# Side-chain swaps in a nanobody designed against LuxU

Target, the Vibrio phosphorelay protein LuxU: MAESYLELTKLEQLKVQVGEAMFPTLLGLFKQELNEYREQLVGGDAEQIGRICHAIKGSAPSFGAKPLTQLATEMDLLFKSGRKEELQQQVPQLLEMLSNTEQGVNKLL

Starting nanobody, numbered sequentially along the chain: QVQLVESGGGLVQAGGSLRLSCAASGFTFNILFEGWYRQAPGKEREFVAAIEYSNGNTYYADSVKGRFTISRDNAKNTVYLQMNSLKPEDTAVYYCAVLGRGPDNGGALELYWGQGTQVTVSS

Here is the predicted structure of the unmutated complex.
């Protein structure tokens, strides 16, 4: 299950880097971040969606969230290319991916 | 340029106290945690204590709870580790660490380390 949305080898690398005591706290912060992105996407215009995708592209790889990173990267390219209608059409998929990634984090907490 | 400068290490007898300081500079205000890790010879680096930047919540390894206290002086951008009731097993190089989000990488997590300061507890 976690392998579907979170790369376990990347999470183990993070755990080794920060220590077992801090690792659950970092997962909790990531979960909070995912929830905030979902809230900000509701009713957001193309500029807000682009900012969120850029933020996900930067932050999600640290937690091994590969499918989320891939989708955000594709959407960031749509935004940068001025393809705002296509960007908007992808928002439901991004919301679902954020929810599925958050559920993956919950199973590790 | 991110810089972390530790001070306050030294030699102390068991049961004694030391206060470590870590002065941080060059951060962009995306700091999440500041803290201390330690590494004894032949062992892996281990977590000691951390303080959450935004709310001041503190976290401790079980081995140091009740003996060590982490605190922060926001005006000086300095984090302190008060170590009381020191034991020989506390002997290690103590590293100041900052976990933050780098602006250049879209908020990617970045972990910064100081040079380390030696703490030696004699029996």
């Amino acid at each position: 299950m976690a392998e579907s949305y979170l790369e376990l080898t990347k999470l183990e690398q993070l755990k080794v880097q920060v220590g077992e005591a801090m690792f659950p706290t970092l997962l909790g912060l990531f979960k909070q971040e995912l929830n905030e992105y979902r809230e900000q996407l509701v009713g957001g215009d193309a500029e807000q969606i682009g900012r969120i995708c850029h933020a996900i592209k930067g932050s999600a790889p640290s937690f091994g969230a590969k499918p989320l990173t891939q989708l955000a990267t594709e959407m960031d390219l749509l935004f940068k290319s001025g393809r705002k209608e296509e960007l908007q059409q992808q928002v439901p998929q991004l919301l679902e991916m954020l929810s599925n990634t958050e559920q993956g984090v919950n199973k590790l907490l | 340029q991110v810089q972390l400068v530790e001070s306050g290490g030294g030699l102390v007898q068991a049961g004694g106290s030391l206060r470590l300081s870590c002065a941080a500079s060059g951060f962009t205000f995306n700091i999440l945690f500041e803290g201390w890790y330690r590494q004894a010879p032949g062992k892996e680096r281990e977590f000691v204590a951390a303080i959450e930047y935004s709310n001041g919540n503190t976290y401790y390894a079980d081995s140091v709870k009740g003996r060590f206290t982490i605190s922060r002086d926001n005006a000086k951008n300095t984090v302190y580790l008060q170590m009381n009731s020191l034991k020989p097993e506390d002997t290690a190089v103590y590293y100041c660490a900052v976990l933050g989000r780098g602006p250049d990488n879209g908020g990617a997590l970045e972990l910064y380390w100081g040079q380390g300061t030696q703490v030696t507890v004699s029996s």

Every structure and outcome here is computed, and none rests on a measurement.

## The CDR loops

In round 1, versus the starting design, the variant with F33Q, Y59I, N105L and A108Q is predicted to bind far worse. Binder Phe33 originally lies against target Met22, Thr25, Leu26 and Leu29, and binder Tyr59 against Thr25. The variant has no reliable pose. Polar glutamine probably suits this largely hydrophobic patch poorly, though any of the swaps could contribute.

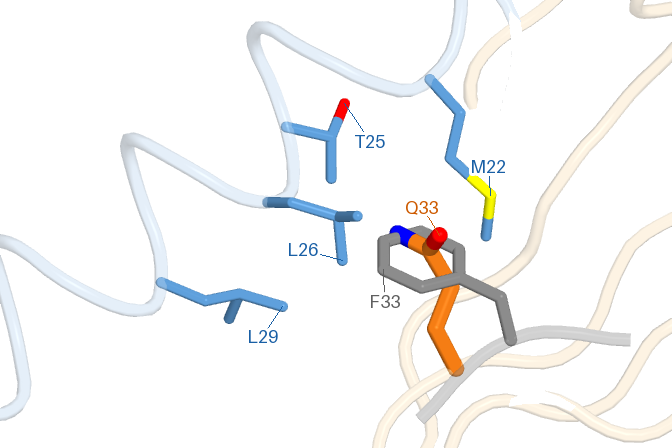
F33Q beside target Met22, Thr25, Leu26 and Leu29, with the old side chain gray, the new one orange and the target blue. Only one of the repeated predictions is pictured each time, with dashes for its possible hydrogen bonds; the text goes by what most predictions agree on, which may be fewer bonds.

Round 2 compares L109K and L111A with the starting design, and the computed outcome is strongly negative for binding. Binder Leu109 had rested on target Ser62 and Phe63, and Leu111 on target Gln17. Adding a charge at one site and shortening the other plausibly undoes this packing.

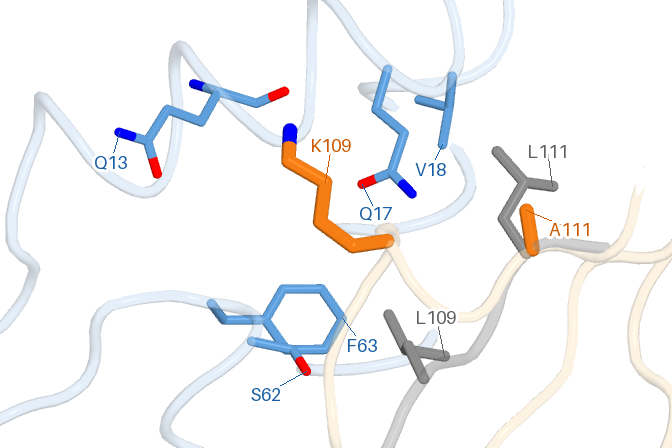
L109K and L111A, overlaid on the earlier pose, near target Gln17, Val18, Ser62 and Phe63.

Under F29E, N30P, N105S and L111V in round 3, predicted affinity falls sharply. Of the replaced residues, only Leu111 has a substantial contact, with target Gln17. Valine may be too short to keep it, or the CDR1 swaps may distort their loop.

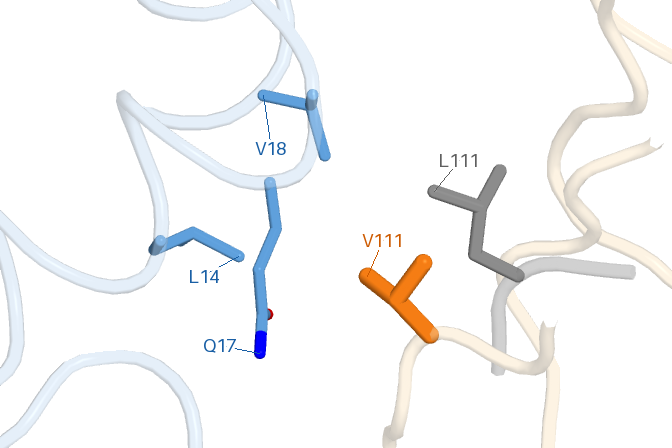
L111V beside target Leu14, Gln17 and Val18.

The round 4 variant, with N30S and N105R, is modelled as about as strong a binder as the start, which remains the best design so far. Binder position 30 has no lasting contact either way, and Arg105 gives up only a glancing touch on target Gly58.

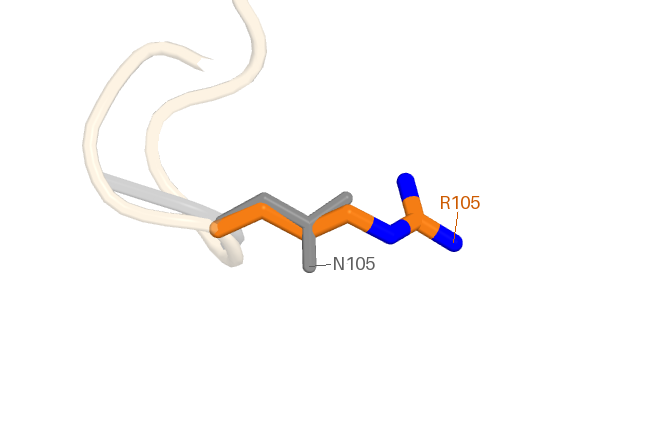
N105R, with no target residue near enough to draw.

## CDR3 and its surroundings

In round 5, versus the best design so far, N105R with L111I is predicted to bind better, and both are kept. Ile111 sits against target Gln17 as leucine did. Elsewhere, binder Phe47 gains packing with target Gly19, while binder Tyr59 reaches target Ala21 and hydrogen-bonds to Thr25. Since N105R was part of a neutral pair in round 4, isoleucine is the likelier cause, perhaps because its branching reseats the binder.

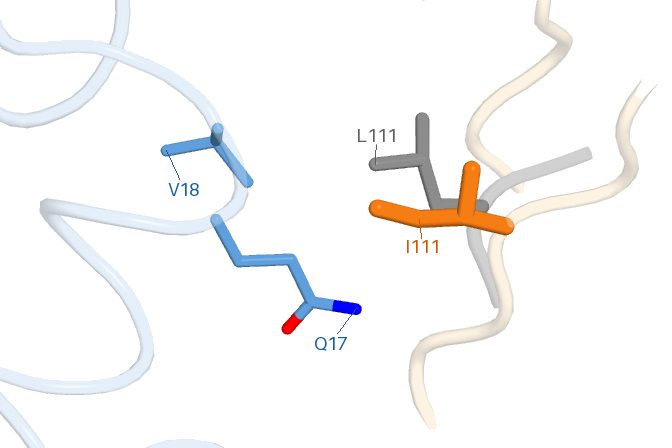
L111I beside target Gln17 and Val18.

Round 6 sets G107N and A108Y against this new best design, with a strongly negative computed effect on binding. Binder Gly107 skims target Gly58 and Ser59, and Ala108 skims target Gly58 and Ser62. The variant cannot be placed reliably, possibly because the loop passes too close to this helix for larger side chains.

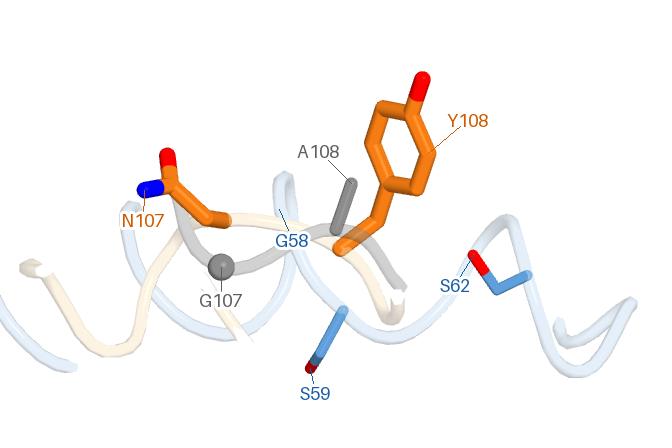
G107N and A108Y beside target Gly58, Ser59 and Ser62.

Under L109H and I111L in round 7, expected affinity drops steeply. Binder Leu109 had nestled against target Leu14, Ser62 and Phe63, with a backbone hydrogen bond to Ser62. Histidine may be too polar for that site, and reversing the swap at 111 may add to the loss.

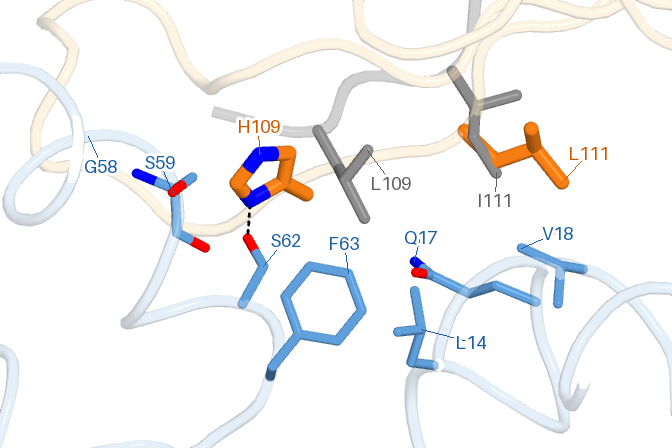
L109H and I111L near target Leu14, Gln17, Val18, Ser62 and Phe63.

The round 8 variant adds L99I, E110Y and I111V to the best design so far and is predicted to be much the weaker binder. Beforehand, binder Leu99 meets target Leu26, Ile111 meets target Gln17, and Glu110 has no stable partner. Valine at 111 again accompanies a large loss, although its effect is not isolated.

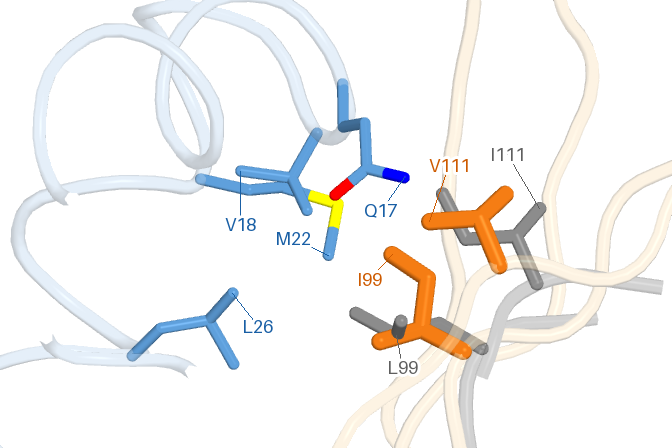
L99I and I111V near target Gln17, Val18, Met22 and Leu26.

In round 9, versus the best design so far, the combination of F29E, G100A, R105S and I111V is expected to bind far worse. Only Ile111 among these had a persistent contact, with target Gln17, which adds to the suspicion that valine is too small there.

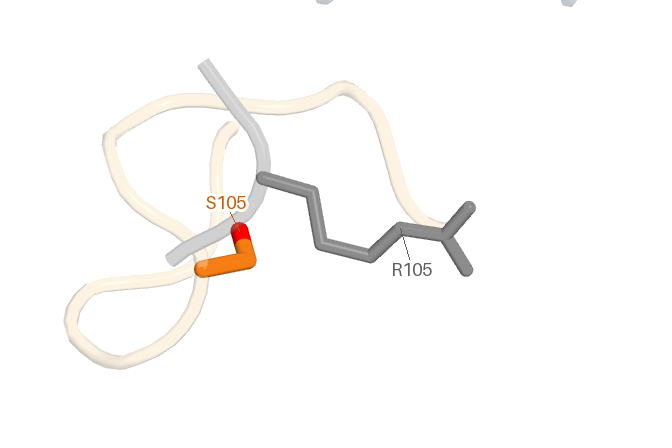
R105S, overlaid on the earlier pose, with no target residue within drawing range.

## The CDR2 and CDR3 contacts

Round 10 compares Y59Q, L99I and R101Y with the best design so far; the computed outcome is positive for binding, and all three carry forward. Gln59 keeps the hydrogen bond to target Thr25 and trades tyrosine's packing for a hydrogen bond to the target Ala21 backbone. Tyr101 replaces a salt bridge to target Glu33 with a hydrogen bond, and lies against Glu33 and Ser59.

Ile99 only grazes target Met22 and Leu26. Binder Ile111 gains packing with target Val18, while Phe47 and Leu109 lose theirs with target Gly19 and Ser62, respectively. The new hydrogen bonds and ring contacts may outweigh these losses.

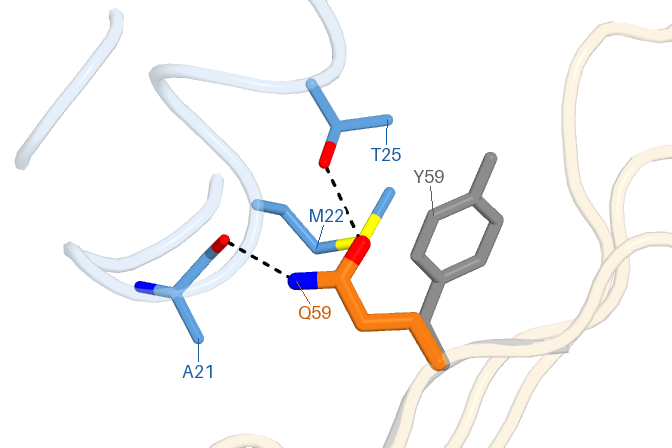
Y59Q, with the old binder overlaid on the new pose, beside target Ala21, Met22 and Thr25.

Under Q59S, D104Y, R105I and L109A in round 11, modelled affinity moves far downward. Serine is probably too short to bridge target Ala21 and Thr25 as Gln59 does, and alanine to reach target Leu14 as Leu109 does. Binder positions 104 and 105 had little or no contact to lose.

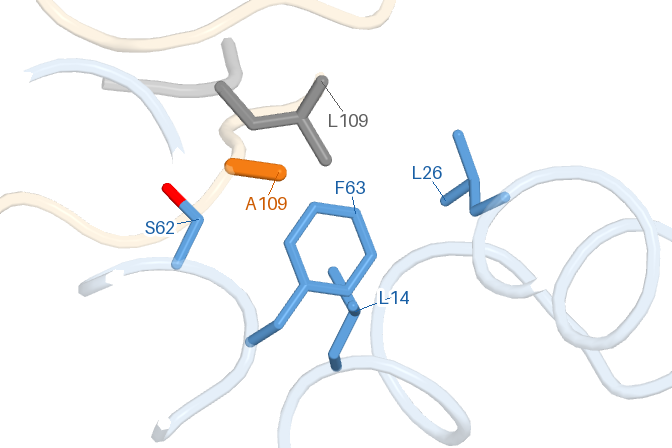
L109A beside target Leu14, Leu26, Ser62 and Phe63.

The round 12 variant, built from the best design so far with Q59T and G106H, is predicted to be the weaker binder. Thr59 retains the hydrogen bond to target Thr25 but loses the one to the Ala21 backbone. His106 brushes target Lys57 and Gly58, where glycine brushed His54, Ala55 and Gly58. Binder Ile99 gains packing with target Met22, but the lost bond or the added bulk may cost more.

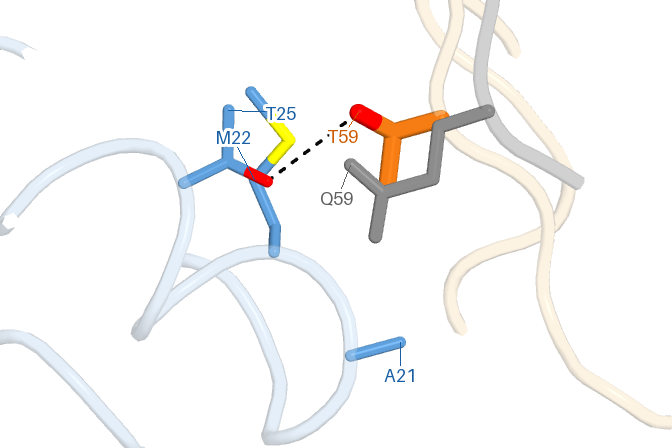
Q59T beside target Ala21, Met22 and Thr25.

In round 13, versus the best design so far, the variant with A50M, E52L and L109K is computed to bind far worse. Binder Ala50 had fitted against target Met22, Glu52 had lightly touched target Leu29, and Leu109 had leaned on target Leu14. No dependable pose emerges. Methionine may crowd its site, and lysine again brings charge to a largely nonpolar area.

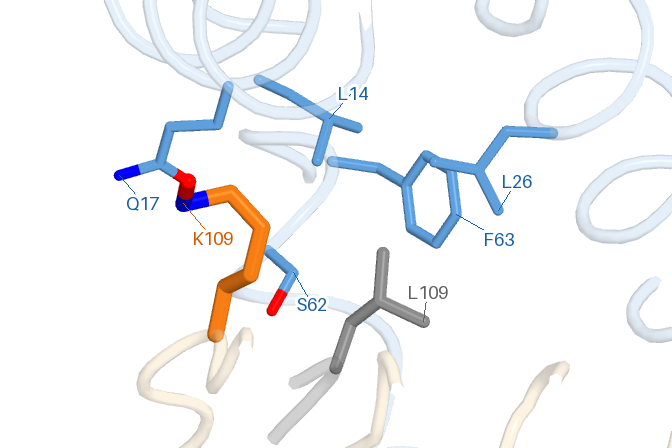
L109K near target Leu14, Gln17, Leu26, Ser62 and Phe63.

Round 14 tests A50S and G102D against the best design so far; the predicted effect on binding is positive, and both are retained. Ser50 rests on target Met22 as alanine did, position 102 has no steady contact before or after, and binder Phe33 loses its packing with target Leu29. These contacts do not explain the gain.

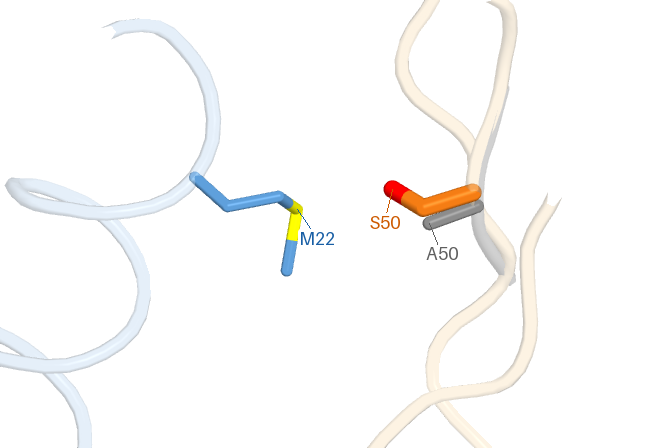
A50S beside target Met22.

## CDR3 and the interface rim

Under G107H, A108H and L109T in round 15, predicted affinity declines sharply. As in round 6, larger side chains replace the small ones skimming target Gly58, Ser59 and Ser62, so crowding is plausible. Threonine may also fail to match the packing of Leu109 against target Leu14 and Phe63.

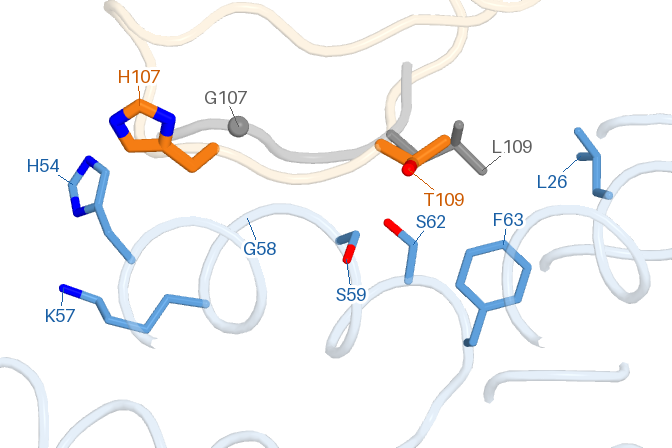
L109T and G107H near target Gly58, Ser59, Ser62 and Phe63.

The round 16 variant adds T28I, Y53R, G100A and D104R to the best design so far; it is modelled as the stronger binder and takes its place. None of these positions holds a steady contact before or after. A hydrogen bond appears between the backbones of binder Ala108 and target Gly58, while binder Leu109 loses its packing with target Phe63. An indirect change in loop shape is possible, but no single swap can be credited.

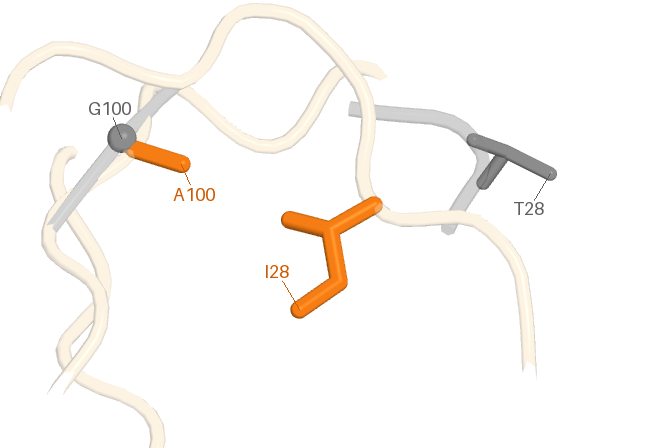
T28I and G100A, with the old binder overlaid on the new pose and no target residue close enough to show.

In round 17, versus the best design so far, the set of E52F, Q59Y, Y101R and I111V is predicted to bind far worse. It removes Gln59 and Tyr101, which hydrogen-bond to target Ala21, Thr25 and Glu33, and shortens Ile111 beside target Gln17 and Val18. It also puts a bulky ring where Glu52 only grazed target Leu29. The variant has no reliable pose, and these effects cannot be separated.

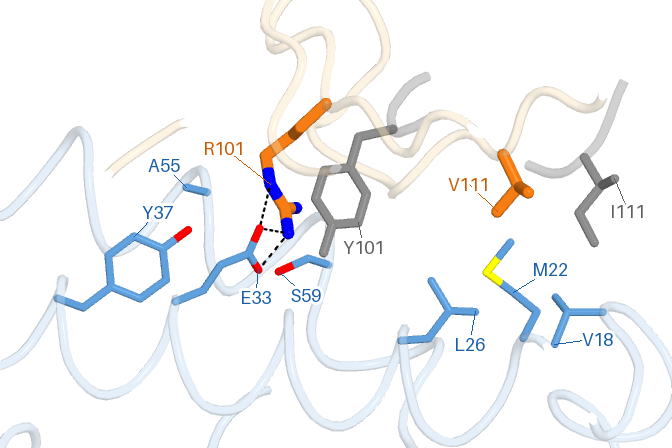
Y101R and I111V near target Val18, Met22, Leu26, Glu33 and Ser59.

## The whole interface

The best design overall comes from round 16 and is predicted to bind far better than the start, with a confidently modelled interface. It carries T28I, A50S, Y53R, Y59Q, L99I, G100A, R101Y, G102D, D104R, N105R and L111I.

Final sequence: QVQLVESGGGLVQAGGSLRLSCAASGFIFNILFEGWYRQAPGKEREFVASIERSNGNTQYADSVKGRFTISRDNAKNTVYLQMNSLKPEDTAVYYCAVIAYDPRRGGALEIYWGQGTQVTVSS

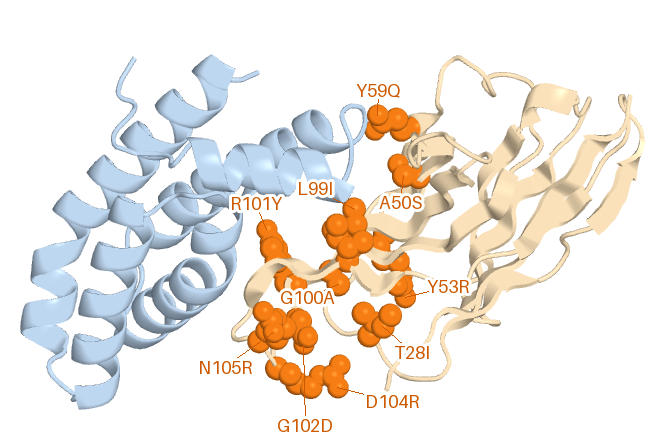
The final complex, with the target pale blue, the binder pale orange and side chains that differ from the start as orange spheres.

The predictions favor a binder that covers the target's hydrophobic helical surface with nonpolar and aromatic side chains. Binder Phe33 covers target Met22, Thr25 and Leu26, flanked by Leu32 on target Leu29 and Ile99 on target Leu26. In the framework, Phe47 lies against target Ala21 and Met22, and Tyr37 contacts target Val18 and hydrogen-bonds to its backbone. A small residue at binder position 50 fits against target Met22.

Around this core, they favor binder Gln59, which hydrogen-bonds to target Ala21 and Thr25, together with Tyr101 against target Glu33 and Ser59, and Ile111 against target Gln17 and Val18. They also favor keeping binder Gly107, Ala108 and Leu109, a stretch whose backbone hydrogen-bonds to target Gly58 and Ser62.

The swaps to avoid appear to be valine or alanine at 111, larger residues at 107 and 108, and charged, polar or smaller replacements for Leu109. Each repeatedly accompanies a large predicted loss, though always alongside other swaps.